# Mutating a minibinder against a Campylobacterales toxin-antitoxin system protein

The target was a toxin-antitoxin system protein from Campylobacterales, possibly a single domain of it.

Target sequence: MEEDFDRWNRIKKDTHKKINSVGFKQREIFWLRLGQNIGNEEYGKGNEFQRPVLIVRKLTKDIFVGLPLTSTLKENDYFHQFSYNTKKGLVENSAMILQLKTFDKNRLMTRIGMINKIDFAKINEKISRLFIPSKD

Starting minibinder: SNMTKPEELELLLKALKQAKINVKEGVELIRASNSSEEDKKDAEKIVIGMLIGFKQYITRLEEEIKKEQ

Modelled complex:
């Protein structure tokens, strides 16, 4: 009985070490944990979904701004449709511009791929229009 | 489009308010991180700048919605 609790603590510690050691770069795409509790982490409580996330801006070695991706393909001022290569082949997603969020790297799981520079620039242009106020 | 201009603006406003909340939560993540205090300060500046942009955009949409009434 006590052994189950100790095993859970070892699994948690090992998982935390792996997540904390994961390097990430801007333009990379990872599977992201949503709603899972890892250790006593409160982020995403109540959500159990996984979702691809695009790394938009690295803020620190541990914190980044990301955009969740959807397989529901849309292209407009608030969605950018693009393709990227994965181990399983070419995947098409739309970045959900208005779902921009700051994440802890502990939520990152498997690296999926990388967006090309042209599509990344287009995404950043759409983001900038939302965050940079007009002078006039 | 099946929606009227005011309905489209209201949906965008709701989405922007949620986006601002999501980004604002990043301040707490940054403060709790193991980064240096200098790195935390720099990261918070970036997030605060984004929040200012959201506030300004939201204000413009609220004014536009008011004009459409």
């Amino acid at each position: 009985m006590e052994e189950d609790f100790d095993r859970w603590n070892r699994i948690k510690k090992d998982t935390h070490k792996k997540i904390n050691s994961v390097g990430f770069k801007q333009r990379e795409i990872f599977w992201l944990r949503l709603g899972q509790n890892i250790g006593n982490e409160e982020y995403g409580k109540g959500n159990e979904f996984q979702r691809p996330v695009l790394i938009v801006r690295k803020l620190t070695k541990d914190i980044f701004v990301g955009l969740p991706l959807t397989s529901t393909l849309k292209e407009n001022d608030y969605f950018h449709q693009f393709s990227y290569n994965t181990k399983k082949g070419l995947v098409e997603n739309s970045a959900m511009i208005l779902q921009l969020k700051t994440f802890d790297k502990n939520r990152l799981m498997t690296r999926i791929g990388m967006i090309n520079k042209i599509d990344f620039a287009k995404i950043n242009e759409k983001i900038s229009r939302l965050f940079i106020p007009s002078k006039d | 489009s099946n929606m009227t201009k005011p309905e489209e603006l209201e949906l965008l406003l709701k989405a922007l308010k949620q986006a601002k909340i999501n980004v604002k939560e990043g301040v707490e993540l940054i403060r709790a991180s193991n980064s240096s205090e200098e790195d935390k300060k720099d990261a918070e500046k970036i997030v605060i700048g984004m929040l200012i942009g959201f506030k300004q955009y939201i204000t413009r949409l609220e004014e536009e919605i008011k004009k459409e009434q």

Structures and binding changes alike came from computational predictions, and none was measured.

## Round 1: I30D

The binder's I30, on helix 1, grazed target L59 and I63. The prediction flagged I30D as probably binding far more loosely than the starting design, so it was dropped. The variant could not be placed reliably, perhaps because burying a charge beside hydrophobic side chains is costly.

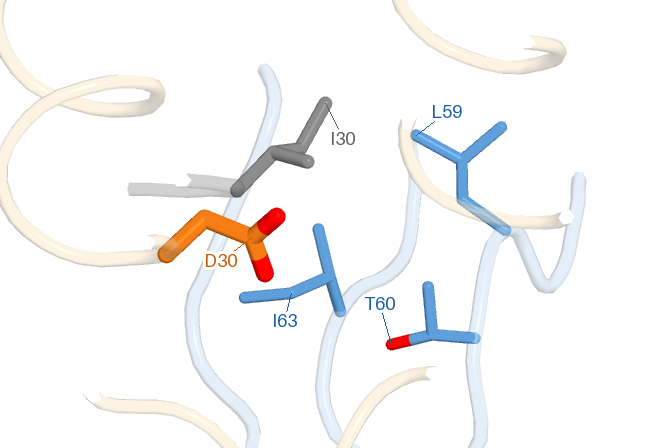
I30D laid onto the earlier pose, with the old side chain gray, the new one orange, and target L59, T60 and I63 blue. In every panel, a dashed line is a polar contact in that particular model; the discussion ignores those that don't recur across predictions.

## Round 2: S35H and M50Y

In the binder's loop, S35 hydrogen-bonded to target T60, while M50 on helix 2 lay against target V65, L100 and F131. The pair was expected to improve binding and was carried forward. H35 added a hydrogen bond to target D62, and Y50 kept methionine's partners. Either the added bond or a ring filling the hydrophobic patch may have helped.

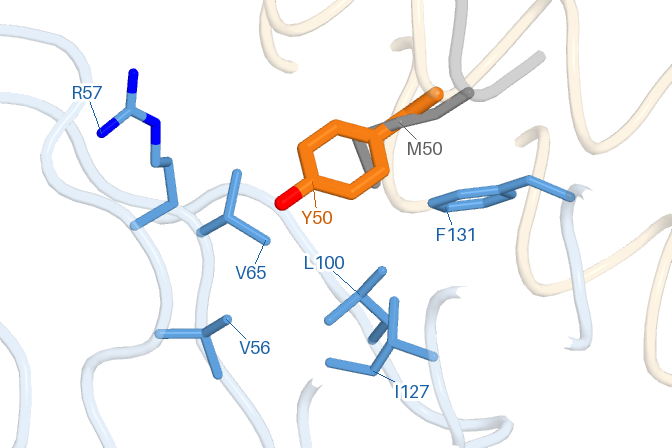
M50Y beside target V65, L100 and F131.

## Round 3: L29I and H35Y

On helix 1, L29 touched target T102 and F103, while H35 hydrogen-bonded to target T60 and D62. These mutations made predicted binding weaker than in the best design so far and were discarded. I29 shifted to target I63, and Y35 lost the bond to T60; either change could have been responsible.

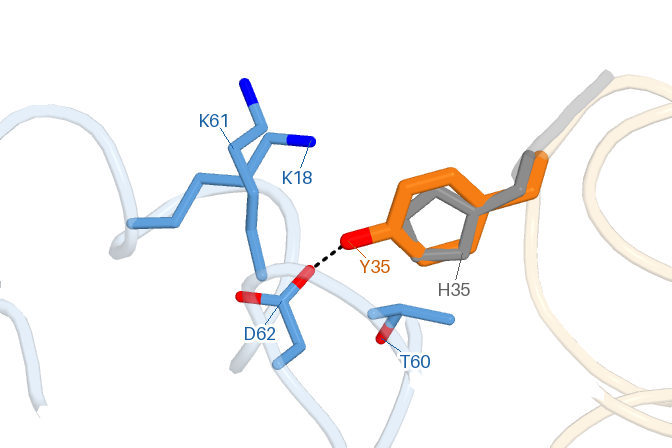
H35Y near target T60, K61 and D62, with the old binder laid onto the new pose.

## Round 4: N22W and F54Y

N22 on helix 1 rested against target K101, and F54 on helix 2 against target L130 and F131. This pair was flagged as probably looser in predicted binding and set aside. W22 also reached target Q99, while Y54 lost L130. Tryptophan's bulk or tyrosine's hydroxyl may have fitted poorly.

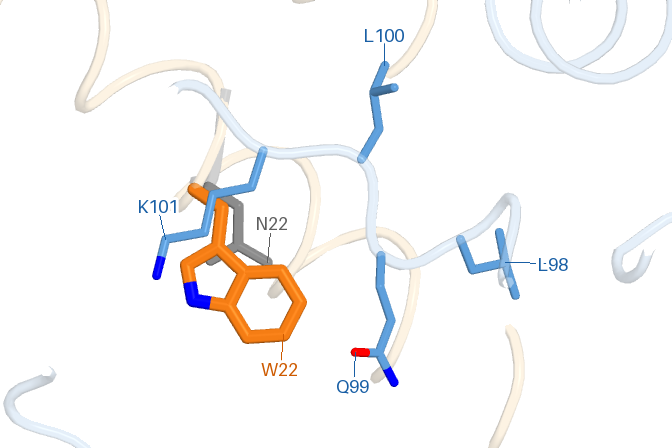
N22W beside target Q99 and K101.

## Round 5: E38K and F54L

On helix 2, E38 had no lasting partner, while F54 met target L130 and F131. Together the mutations were expected to improve binding greatly, and both were kept. K38 stayed free, L54 retained F131, and binder Y50, I52 and Q56 gained contacts along target I132 and P133. A smaller leucine may have let the helix settle, although the charge reversal could also have contributed.

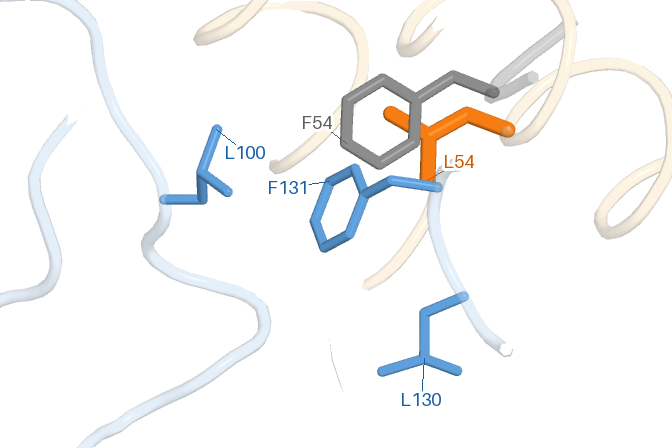
F54L beside target L100, L130 and F131.

## Round 6: Y50I and G53W

The binder's Y50 covered target V65, L100, F131 and I132, and G53, a turn along, skimmed target L130 through P133. The combination made predicted binding far weaker and was rejected. No dependable pose emerged. Removing the ring might have left a hollow, while tryptophan might have pushed the helix away.

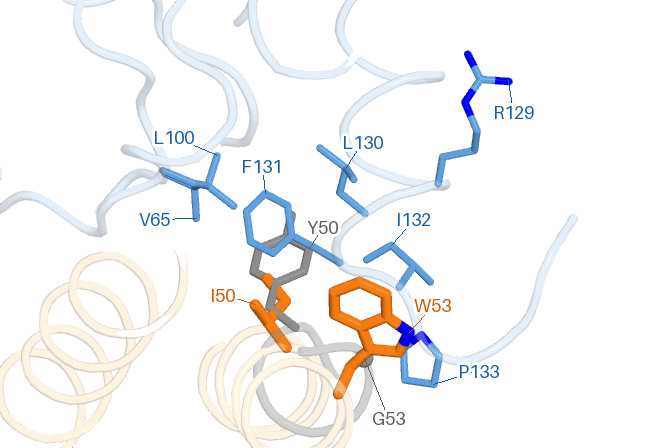
G53W and Y50I near target V65, L100, F131 and P133.

## Round 7: H35N

Back in the loop, H35 hydrogen-bonded to target T60 and D62. The prediction flagged H35N as probably indistinguishable from the best design so far, so histidine stayed. N35 held T60 but lost D62, suggesting that the bond to D62 added little.

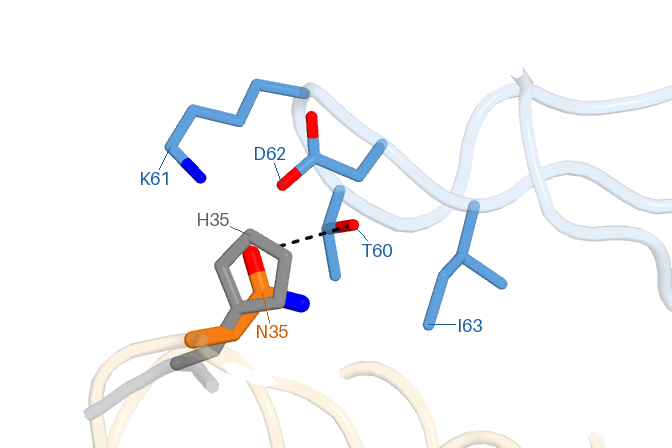
H35N beside target T60 and D62.

## Round 8: A19K and Y50N

A19 on helix 1 brushed target L98 and F131, while binder Y50 occupied its hydrophobic patch. The pair was expected to weaken binding sharply and was dropped. Without a trustworthy pose, the reason remained a guess: both mutations brought polar groups to a greasy surface.

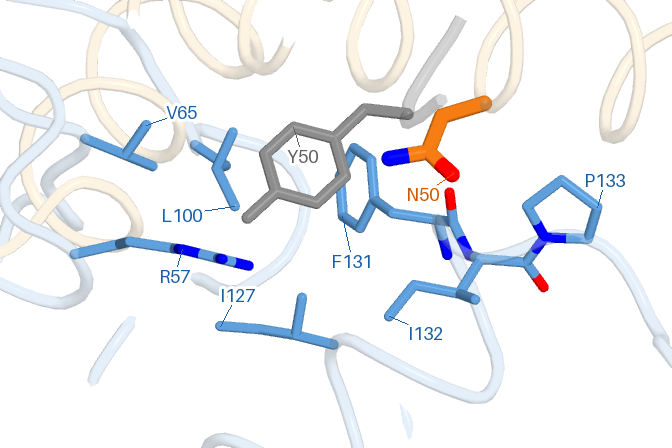
Y50N laid onto the earlier pose, near target V65, L100 and F131.

## Round 9: L12I and L29Y

Along helix 1, L12 leaned on target Y78, and L29 on target T102 and F103. The mutations made essentially no difference to predicted binding, and neither was kept. I12 still met Y78, while Y29 touched target I63 and hydrogen-bonded to target D104. The new contacts may merely have replaced the old.

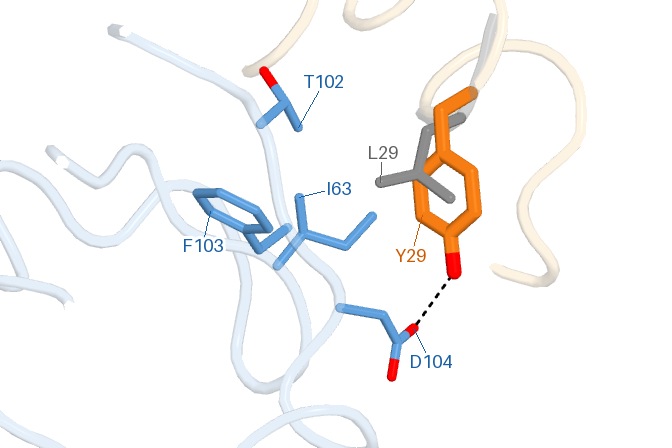
L29Y among target I63, T102, F103 and D104.

## Round 10: E25R and I30F

Also on helix 1, E25 lightly touched target K101, and I30 sat against target I63. This pair was flagged for much looser predicted binding and discarded. Its placement was uncertain. Arginine could have repelled K101, or phenylalanine could have crowded I63.

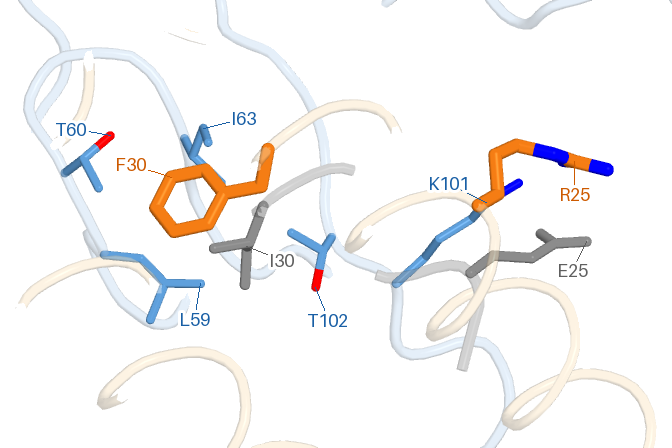
I30F and E25R laid onto the earlier pose, near target L59, I63 and K101.

## Round 11: Y50I

Here the binder's Y50, spanning target V65, L100, F131 and I132, changed alone. Y50I was expected to weaken binding greatly, so tyrosine stayed. Isoleucine reached only F131. The patch apparently needed a reach that this short, branched side chain lacked, hydrophobic though it was.

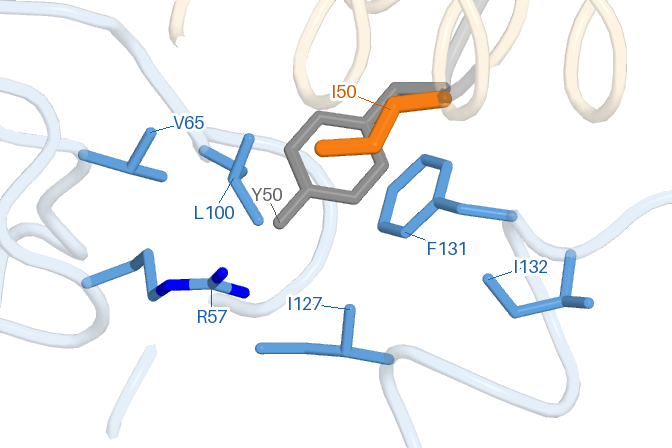
Y50I beside target V65, L100, F131 and I132.

## Round 12: L12W and Y57L

The binder's L12 touched target Y78, while Y57 on helix 2 hydrogen-bonded to that same tyrosine and lay against target L130. The mutations made computed binding weaker and were left behind. W12 formed its own hydrogen bond to Y78, whereas L57 kept only L130. Losing tyrosine's link to Y78 may have hurt, but so may tryptophan's bulk.

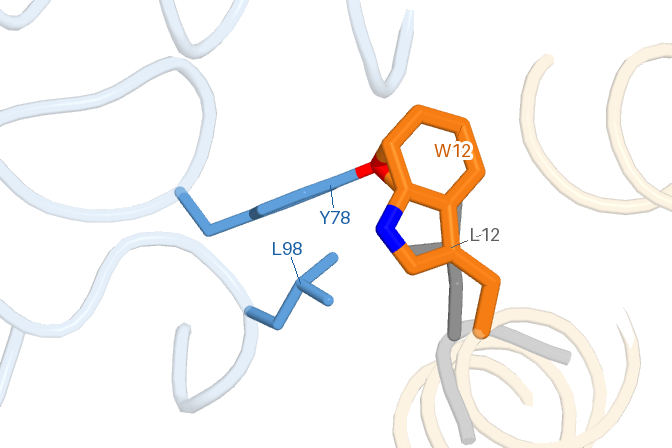
L12W beside target Y78 and L98.

## Round 13: H35S and T59V

The loop's H35 engaged target T60 and D62, while T59 on helix 2 had no consistent partner. The prediction flagged the pair as probably level with the best design so far, which stood. S35 touched T60 without hydrogen bonding, and V59 remained unengaged. Again, the loop's hydrogen bonds seemed dispensable.

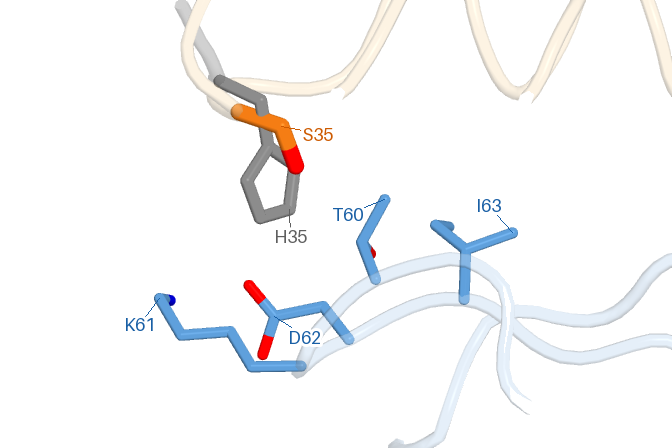
H35S beside target T60 and D62.

## Round 14: G53L

G53 on helix 2 lay just within reach of target L130 through P133. G53L was expected to weaken binding severely, so glycine stayed. Leucine touched target F131, but binder Y50, I52 and Q56 lost their contacts with target I132 and P133. The added side chain probably acted as a wedge where the helix needed to lie close.

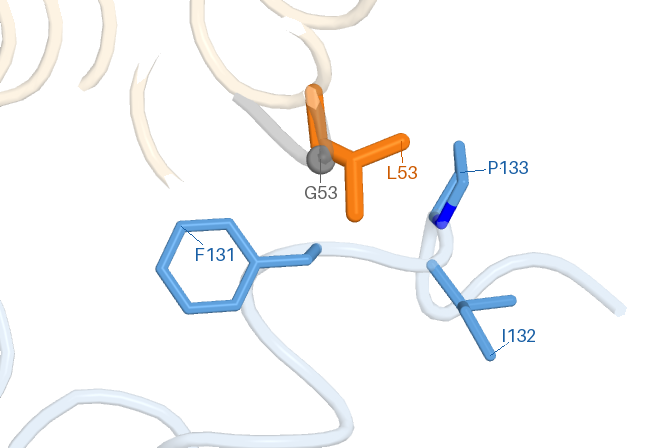
G53L beside target F131, I132 and P133.

## Round 15: L29P

L29, late in helix 1, rested on target T102 and F103. L29P made predicted binding about the same and was not adopted. Proline only grazed target I63, while binder E8 and L11 picked up target Y78. Proline usually strains a helix, so either this position mattered little or those distant gains compensated.

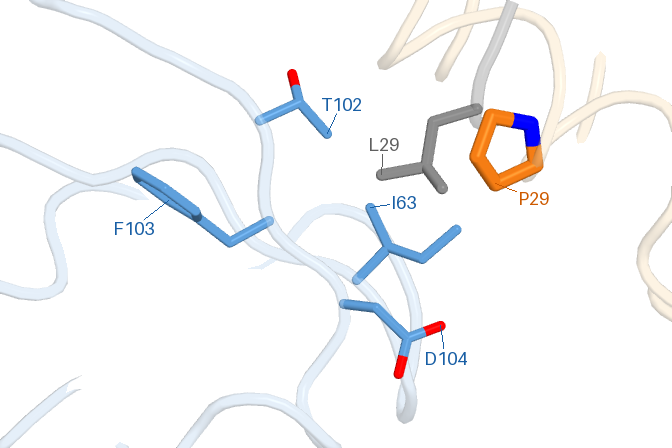
L29P near target I63, T102 and F103.

## Round 16: A43Y and Q56V

On helix 2, A43 brushed target L59 and T60, and Q56 met target P133. The pair was flagged for far looser predicted binding and rejected. Y43 touched T60 and V56 kept P133, but binder H35 lost target D62 and binder Y50 lost target I132. Tyrosine may have displaced the helix, though valine, a poorer helix former, could have shared the blame.

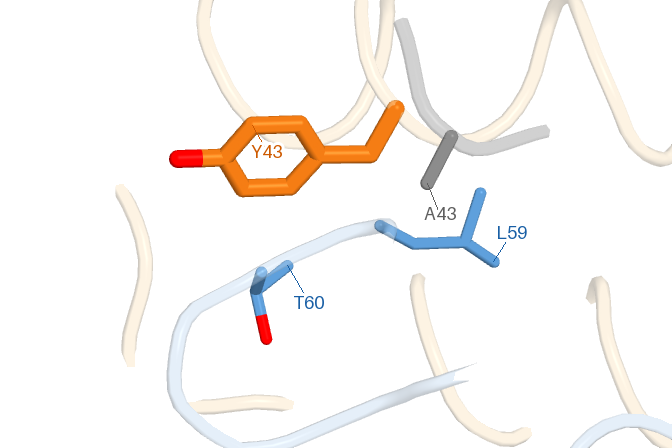
A43Y beside target L59 and T60.

## Round 17: E8Q

E8, early in helix 1, had no persistent contact with the target. E8Q was expected to improve binding and was kept. Q8 lay against target Y78 and hydrogen-bonded to it, and binder M3 and L11 joined it there. Removing a negative charge near target D77 may have let this end settle.

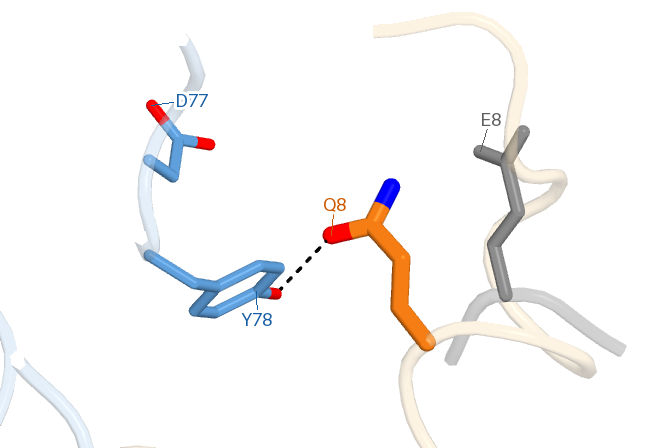
E8Q near target D77 and Y78, with the old binder laid onto the new pose.

## E8Q, S35H, E38K, M50Y and F54L together

The overall best design carried these mutations. It was predicted to bind far better than the start, with a confidently modelled interface.

Final sequence: SNMTKPEQLELLLKALKQAKINVKEGVELIRASNHSEKDKKDAEKIVIGYLIGLKQYITRLEEEIKKEQ

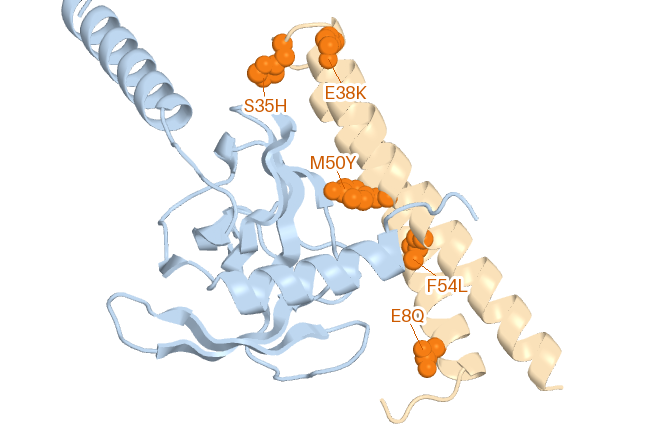
The final complex, with the target pale blue, the binder pale orange and the mutated side chains as orange spheres.

So what did this target want from a binder? The predictions favored helix 2 lying close against it, with a large aromatic side chain at binder position 50 covering target V65, L100, F131 and I132, and glycine at 53 leaving room. Leucine at binder position 54, alanine at 43 and tyrosine at 57 also appeared suitable, although each was only changed alongside another residue.

On helix 1, the predictions favored neutral, polar glutamine at 8 and an aliphatic residue at 12 beside target Y78, with hydrophobic isoleucine at 30 against target I63. Binder positions 29 and 35 were more forgiving, though L29I with H35Y fared worse. The clearest things to avoid, by these predictions, were a negative charge at 30, a short side chain at 50 and bulk at 53.